Interviewer: A tyrosine stands out on one helix of this site, beside two leucines and near a proline-bearing loop. The target is a response regulatory domain-containing protein from Pseudomonadota, and the design is a helical minibinder of 64 residues.

Target sequence: MTRATILVIEDDDASRQLVTYLLEAAGHRVLAAENGAVGVRIALAESPDIILCDLQMPVMNGYEVARSLRTSMLWRVVPLVAVTAFSMPGDREKALDVGFNDHLSKPITPETFVQQVEAFLGPPFNPPAEG

Starting binder: SLMRFEFNRLVRRALKKIEEAAKKGVSPEDLELLLRIAEKWAEQGDPEEIEQLIRFIDVIIARQ

Backbone model:
Amino acid sequence: MTRATILVIEDDDASRQLVTYLLEAAGHRVLAAENGAVGVRIALAESPDIILCDLQMPVMNGYEVARSLRTSMLWRVVPLVAVTAFSMPGDREKALDVGFNDHLSKPITPETFVQQVEAFLGPPFNPPAEG
Amino acid sequence: SLMRFEFNRLVRRALKKIEEAAKKGVSPEDLELLLRIAEKWAEQGDPEEIEQLIRFIDVIIARQ
């Protein structure tokens, strides 16, 4: 079992509490931020193992969070996962363009959410075998 | 409207699930969390959020 520090950036208090409950019940440490600006500050101060970030937020949206974090080479290696209601083609490409590594669709599926998040924390990708 | 009528029925289903959780021994802290989420999302009127809540309650019950 991998214990990780997970930053959750989500402006809806109920959604944030639900996600926090699931991740803490699985043994992870959760840092919670109510908006993008708080989220960036926590990310830089606490160095989380993964960041889950809602795209549609007031004050500082998820695209702005991604751009802010990607100015540092340190954040090129931390998974930044968009949590969003978009399901249309093109929305994923836009998130990838600004620096998200992948996405999870809203509404969160409570039965599988922790497993989905933990998949981003798995062993580092091994390069293809040369022969 | 029919949509608001159906939404209210979905909210009542979630509240019944919270009652079931209480009967199965879910902690007062977790029950309070569930009621806060239910209140917030019922005010927002999005049925997908209430369906998500119902599934969340089932996960909590299963951990008992």

How do they meet?

Designer: All structures and changes in binding here are computed, not measured. The binder's second and third helices cover that tyrosine, target Y21, and its neighbors A14, L18 and L22. Target loops add D12 and the stretch from P107 to E111. Each candidate is built from, and compared with, the best binder so far, the reference.

Interviewer: What comes of the binder mutations I37→F/I60→V?

Designer: Predicted affinity falls sharply. In the reference, I37 on helix 2 rests against target A14, and I60 on helix 3 against target Y21. The candidate cannot be placed reliably, so crowding by the phenyl ring is only a guess.

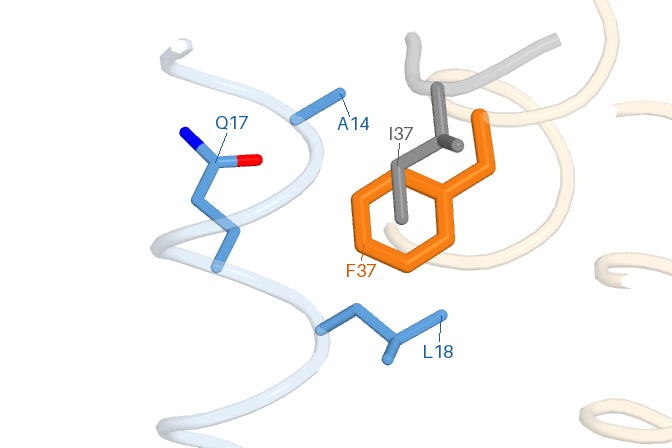
Binder I37→F near target A14, Q17 and L18, with the old side chain gray, the new one orange and target residues blue. The close-ups each come from a single predicted structure, whose polar contacts are dashed; the text goes by what most predictions agree on, which may be fewer bonds.

Interviewer: And I37→Y/F56→W?

Designer: This pair is predicted to bind more weakly. Binder F56, on helix 3, nestles among target L18, Y21, L22 and P110. Both replacements may be too bulky, though their contacts are uncertain.

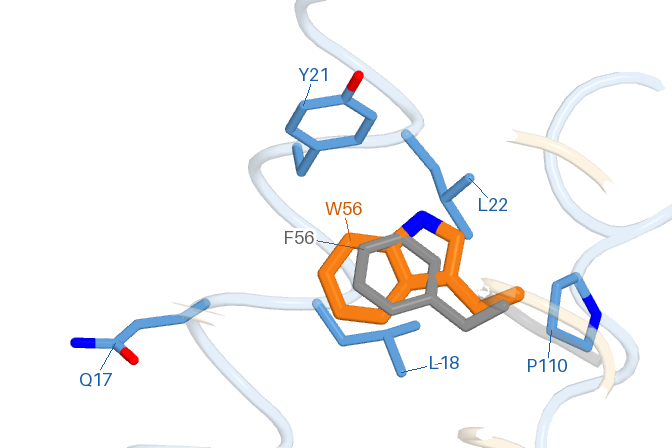
F56→W, overlaid on the reference pose, with target L18, Y21, L22 and P110.

Interviewer: What about I37→V/E48→D?

Designer: It is predicted to destabilize the complex. Each side chain loses a carbon, and no dependable arrangement emerges. Binder E48 only grazes target P107, so I suspect thinner packing against target A14.

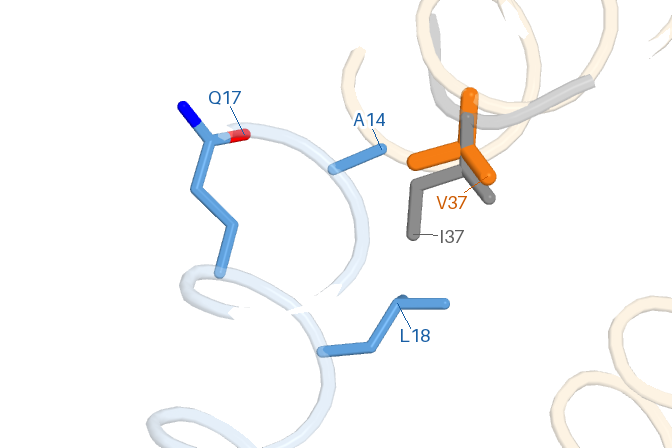
I37→V beside target A14, Q17 and L18.

Interviewer: How does R36→Q/I37→G fare?

Designer: Predicted affinity falls, and the binding geometry is unclear. Binder R36 only brushes target Q17. Glycine removes the side chain that meets target A14 and tends to loosen helices, and either effect could contribute.

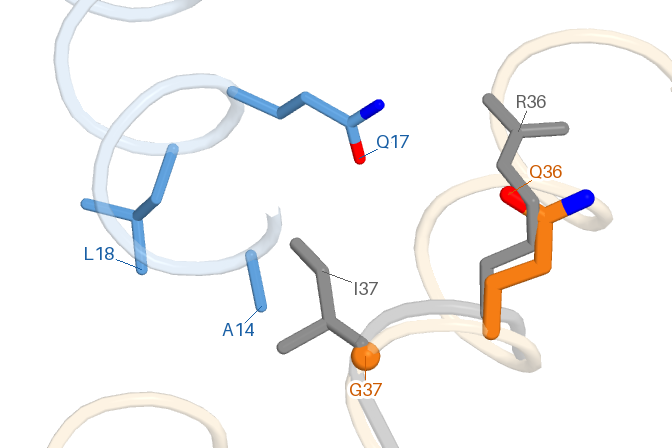
R36→Q/I37→G, overlaid on the reference pose, with target A14, Q17 and L18.

Interviewer: What does M3→A do?

Designer: Predicted affinity is essentially unchanged. Neither side chain at this helix 1 position keeps in contact with the target, and the mutation is not carried forward.

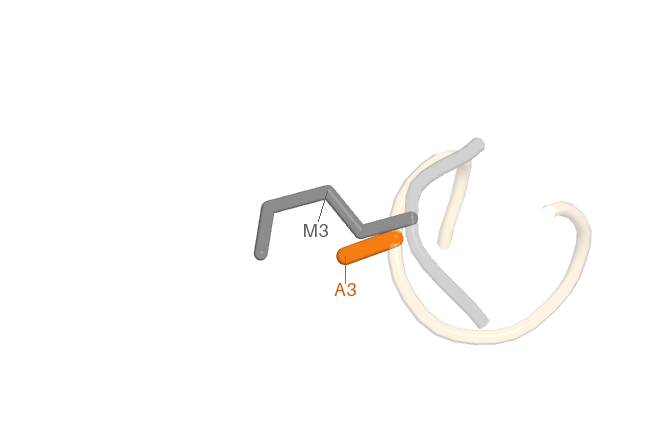
M3→A, with no target residue near enough to show.

Interviewer: And K40→R/I60→F?

Designer: That candidate is predicted to bind much more weakly. Binder K40, on helix 2, forms a salt bridge with target D12 and touches A14. Arginine keeps the charge, so added bulk there or against target Y21 may be responsible, but there is no trustworthy structure to check.

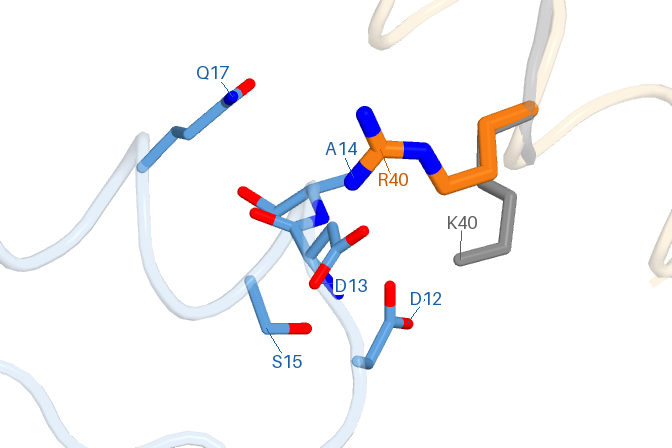
K40→R, overlaid on the reference pose, with target D12, D13 and A14.

Interviewer: What happens with R63→A?

Designer: Predicted affinity falls. Near the end of helix 3, R63 hydrogen-bonds to target Y21 and lies against A25. The new geometry is uncertain, but alanine's methyl group cannot make that bond and probably lacks the reach for the packing.

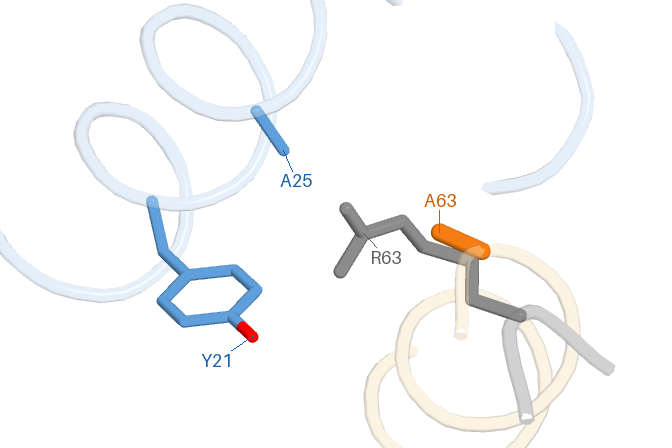
R63→A beside target Y21 and A25.

Interviewer: How about D30→N/E48→N?

Designer: It is predicted to bind about as tightly as the reference, still the starting design. Binder N30 leans on target Y21 without aspartate's hydrogen bond, and N48 makes no lasting contact. Binder W41 loses its bond to target D12, and L33 and K40 lose some packing, while binder L53 picks up target L18, perhaps in compensation. Neither mutation is kept.

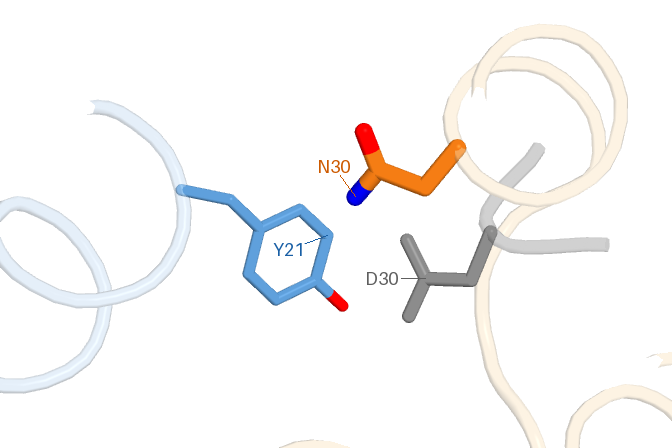
D30→N beside target Y21.

Interviewer: What follows from K40→Q/I60→V?

Designer: Predicted affinity rises sharply, and this becomes the reference. Binder Q40 trades the salt bridge for hydrogen bonds to target D12 and the backbone of A14, while V60 still meets target Y21. Binder R36 and Q44 gain bonds to target Q17 and D12 respectively, although binder D30 loses its bond to Y21.

Glutamine's amide can both donate and accept hydrogen bonds, which may suit this polar edge. Neither mutation is isolated, however, and the same valine accompanies a large predicted loss when paired with I37→F.

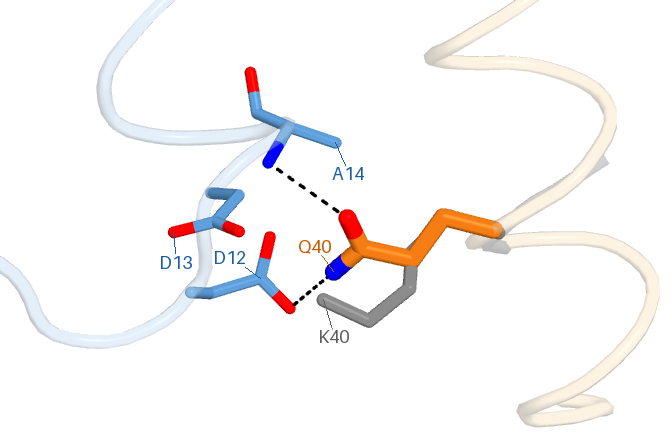
K40→Q beside target D12, D13 and A14.

Interviewer: What about F5→R/P28→E?

Designer: The pair is predicted to stabilize the complex greatly, and both mutations join the reference. Neither position has a persistent target contact before or after, so contacts don't explain it. Replacing a proline in helix 2, or a hydrophobic ring on helix 1, might favor the binder's own fold.

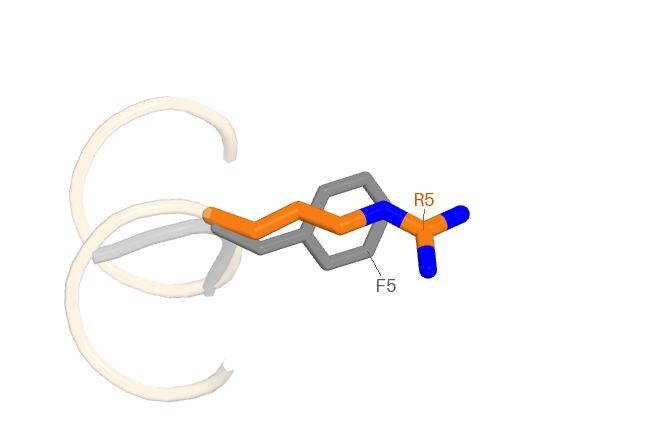
F5→R, with no target residue near enough to show.

Interviewer: And L33→M/E49→P?

Designer: Predicted affinity falls. Binder L33 touches target Q17 and Y21, whereas methionine keeps only Y21. Proline removes a negative charge near target D12, and binder Q52 gains contact with target L18, but the lost packing or a proline's strain on helix 3 may outweigh both.

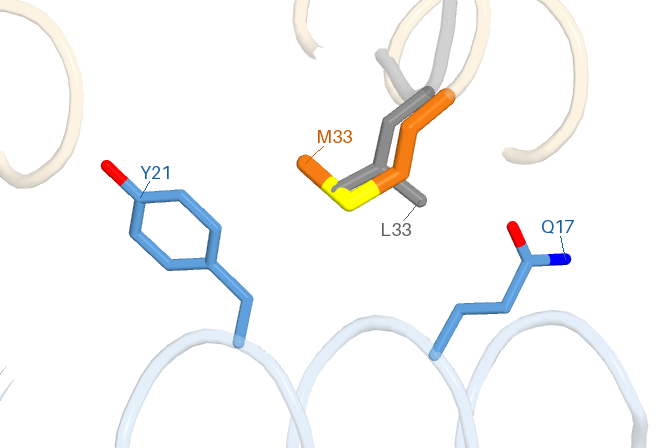
L33→M beside target Q17 and Y21.

Interviewer: How does L35→R/Q44→K do?

Designer: It is predicted to bind more weakly. Binder position 35 stays out of the interface, while K44 turns a hydrogen bond with target D12 into a salt bridge. Meanwhile binder Q40 loses its bond to D12, and Q52 its bond to the target I108 backbone. The charge pair may be disturbing a better set of neutral bonds.

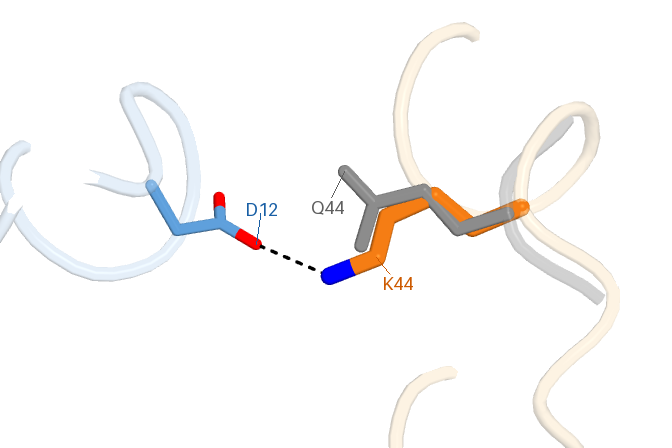
Q44→K beside target D12.

Interviewer: What of D30→E/F56→Y?

Designer: Predicted affinity falls steeply, with no clear placement of the binder. Glutamate lengthens a side chain lying against target Y21, and tyrosine brings a hydroxyl to the hydrophobic patch around target L18 and L22. Burying that group without a partner could be costly.

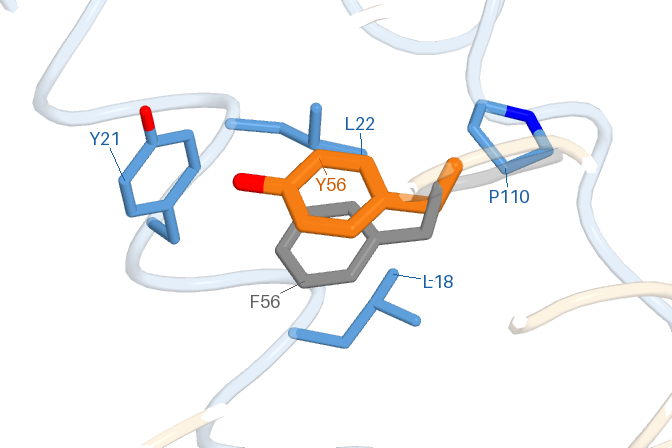
F56→Y, overlaid on the reference pose, with target L18, Y21, L22 and P110.

Interviewer: And L33→E/R63→K?

Designer: These are predicted to destabilize the complex severely. Both original residues touch target Y21, and R63 also hydrogen-bonds to it and to the target A25 backbone. The new contacts are unresolved, but glutamate puts charge where leucine packs, and lysine lacks arginine's broad bonding group.

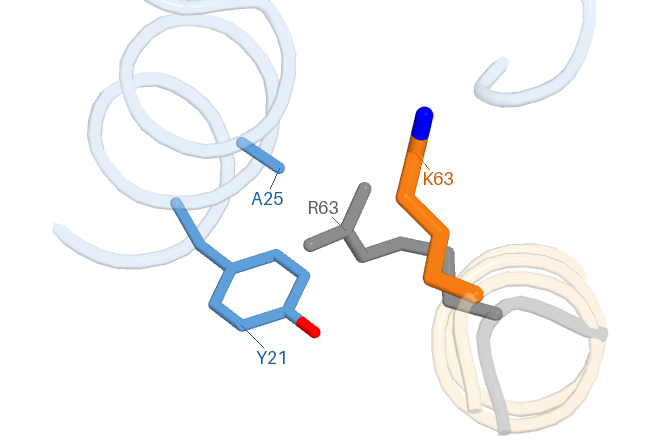
R63→K beside target Y21 and A25.

Interviewer: What does I37→T/Q52→I give?

Designer: A large fall in predicted affinity. Binder T37 still touches target A14 and L18. I52 keeps target P107 and P110 but loses the backbone bond to I108. Binder Q40 also slips off A14 and Q44 loses its bond to D12, though L33 gains L18. Polar threonine may suit this hydrophobic spot poorly, but either mutation could be responsible.

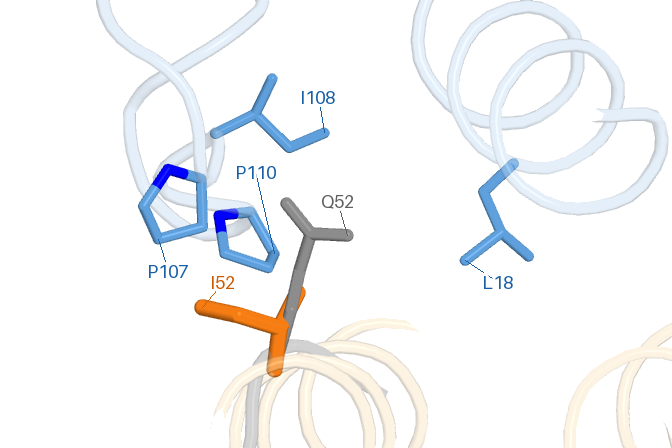
Q52→I among target L18, P107, I108 and P110.

Interviewer: How about Q44→M/F56→E?

Designer: The candidate is predicted to bind far more weakly, and its position is uncertain. Methionine cannot replace glutamine's bond to target D12, and glutamate would put a charge into the hydrophobic patch that binder F56 fills.

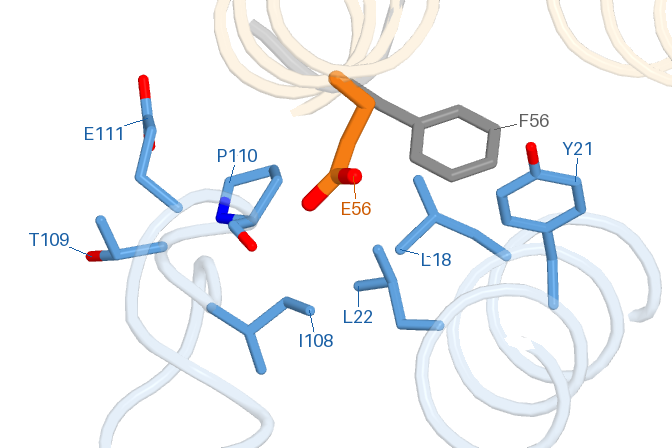
F56→E, overlaid on the reference pose, with target L18, Y21, L22 and P110.

Interviewer: And W41→Y/Q52→E?

Designer: Predicted affinity falls. Binder W41, on helix 2, hydrogen-bonds to target D12 and covers A14, S15 and L18. Tyrosine keeps A14 and bonds to S15, but gives up D12 and L18. Binder E52 retains the backbone bond to target I108, shifting its packing from P110 toward L18 and I108. The smaller ring or the added charge could explain the loss.

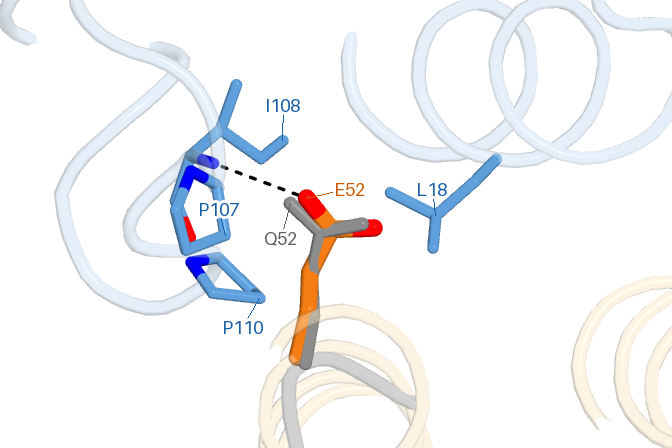
Q52→E among target L18, P107, I108 and P110.

Interviewer: What happens with Q52→V?

Designer: It is predicted to bind more tightly and becomes the reference. Valine touches only target P110, giving up P107 and the bond to I108, and binder R63 loses its bond to target Y21. The contacts alone don't explain the gain. A compact nonpolar group may cost less to bury than glutamine, though isoleucine, seen only alongside I37→T, leaves open how far that idea extends.

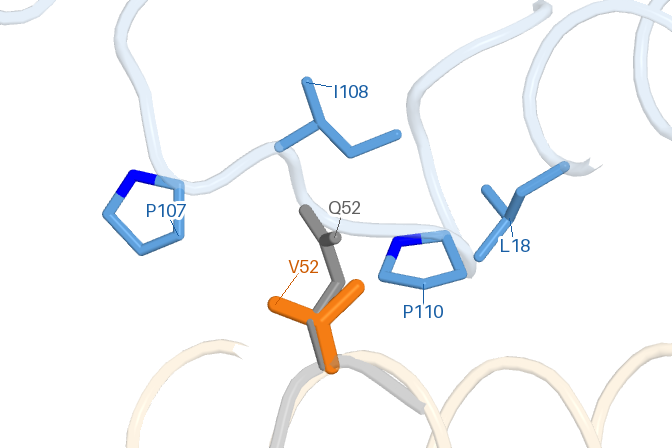
Q52→V among target L18, P107, I108 and P110.

Interviewer: And W41→Q/V59→I?

Designer: Predicted affinity falls a long way. Binder Q41 merely skims target A14, losing the indole's packing and its bond to D12. On helix 3, I59 adds target L22 to valine's contacts with P110 and E111, but binder F56 loses P110 and D30 loses Y21. Removing tryptophan seems the likelier cause, although isoleucine may also crowd F56.

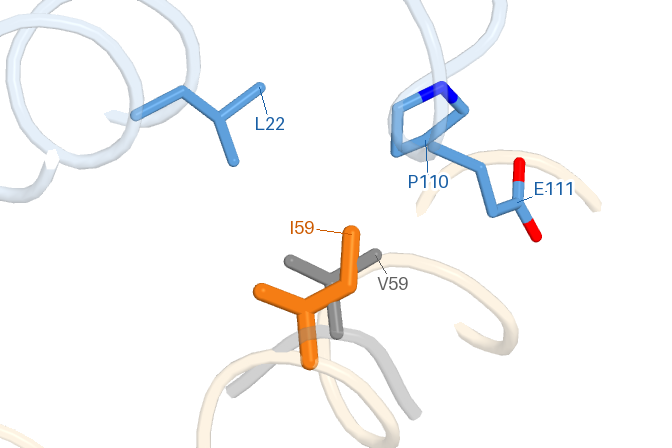
V59→I beside target L22, P110 and E111.

Interviewer: Which design comes out best overall?

Designer: The one carrying F5→R/P28→E/K40→Q/Q52→V/I60→V, which is predicted to bind much more tightly than the start.

Its sequence: SLMRREFNRLVRRALKKIEEAAKKGVSEEDLELLLRIAEQWAEQGDPEEIEVLIRFIDVVIARQ

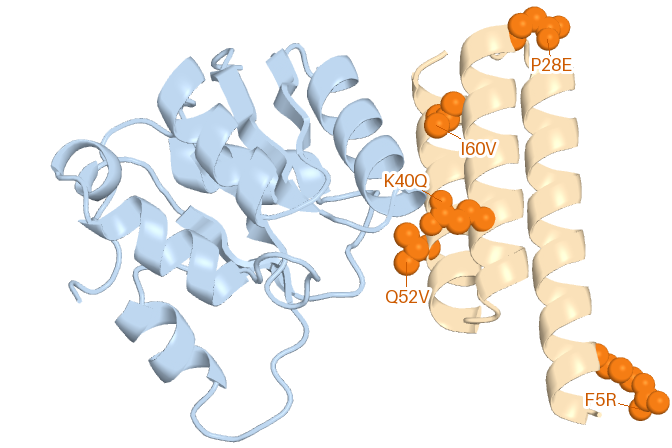
The final complex, with the target pale blue, the binder pale orange and side chains that differ from the start as orange spheres.

Interviewer: So what does this target want from a binder?

Designer: The predictions favor a hydrophobic center with neutral hydrogen bonding at its edge. Binder F56 fills the patch of target L18, Y21, L22 and P110, while I37 and W41 cover target A14 and L18. Binder Q40, W41 and Q44 all bond to target D12, and R36 to target Q17. Compact valines at binder positions 52 and 59 meet target P110. Binder L33 and V60 flank target Y21, and the long R63 reaches target A25. Away from the interface, binder R5 and E28 are favored as a pair.

The predictions argue against resizing or adding polarity at binder positions 37 and 56, shrinking W41, trimming R63, or assuming that a positive charge beside target D12 must help. Most of that evidence comes from paired mutations, so among interface positions the preferences for valine over glutamine at 52 and arginine over alanine at 63 are the most directly supported.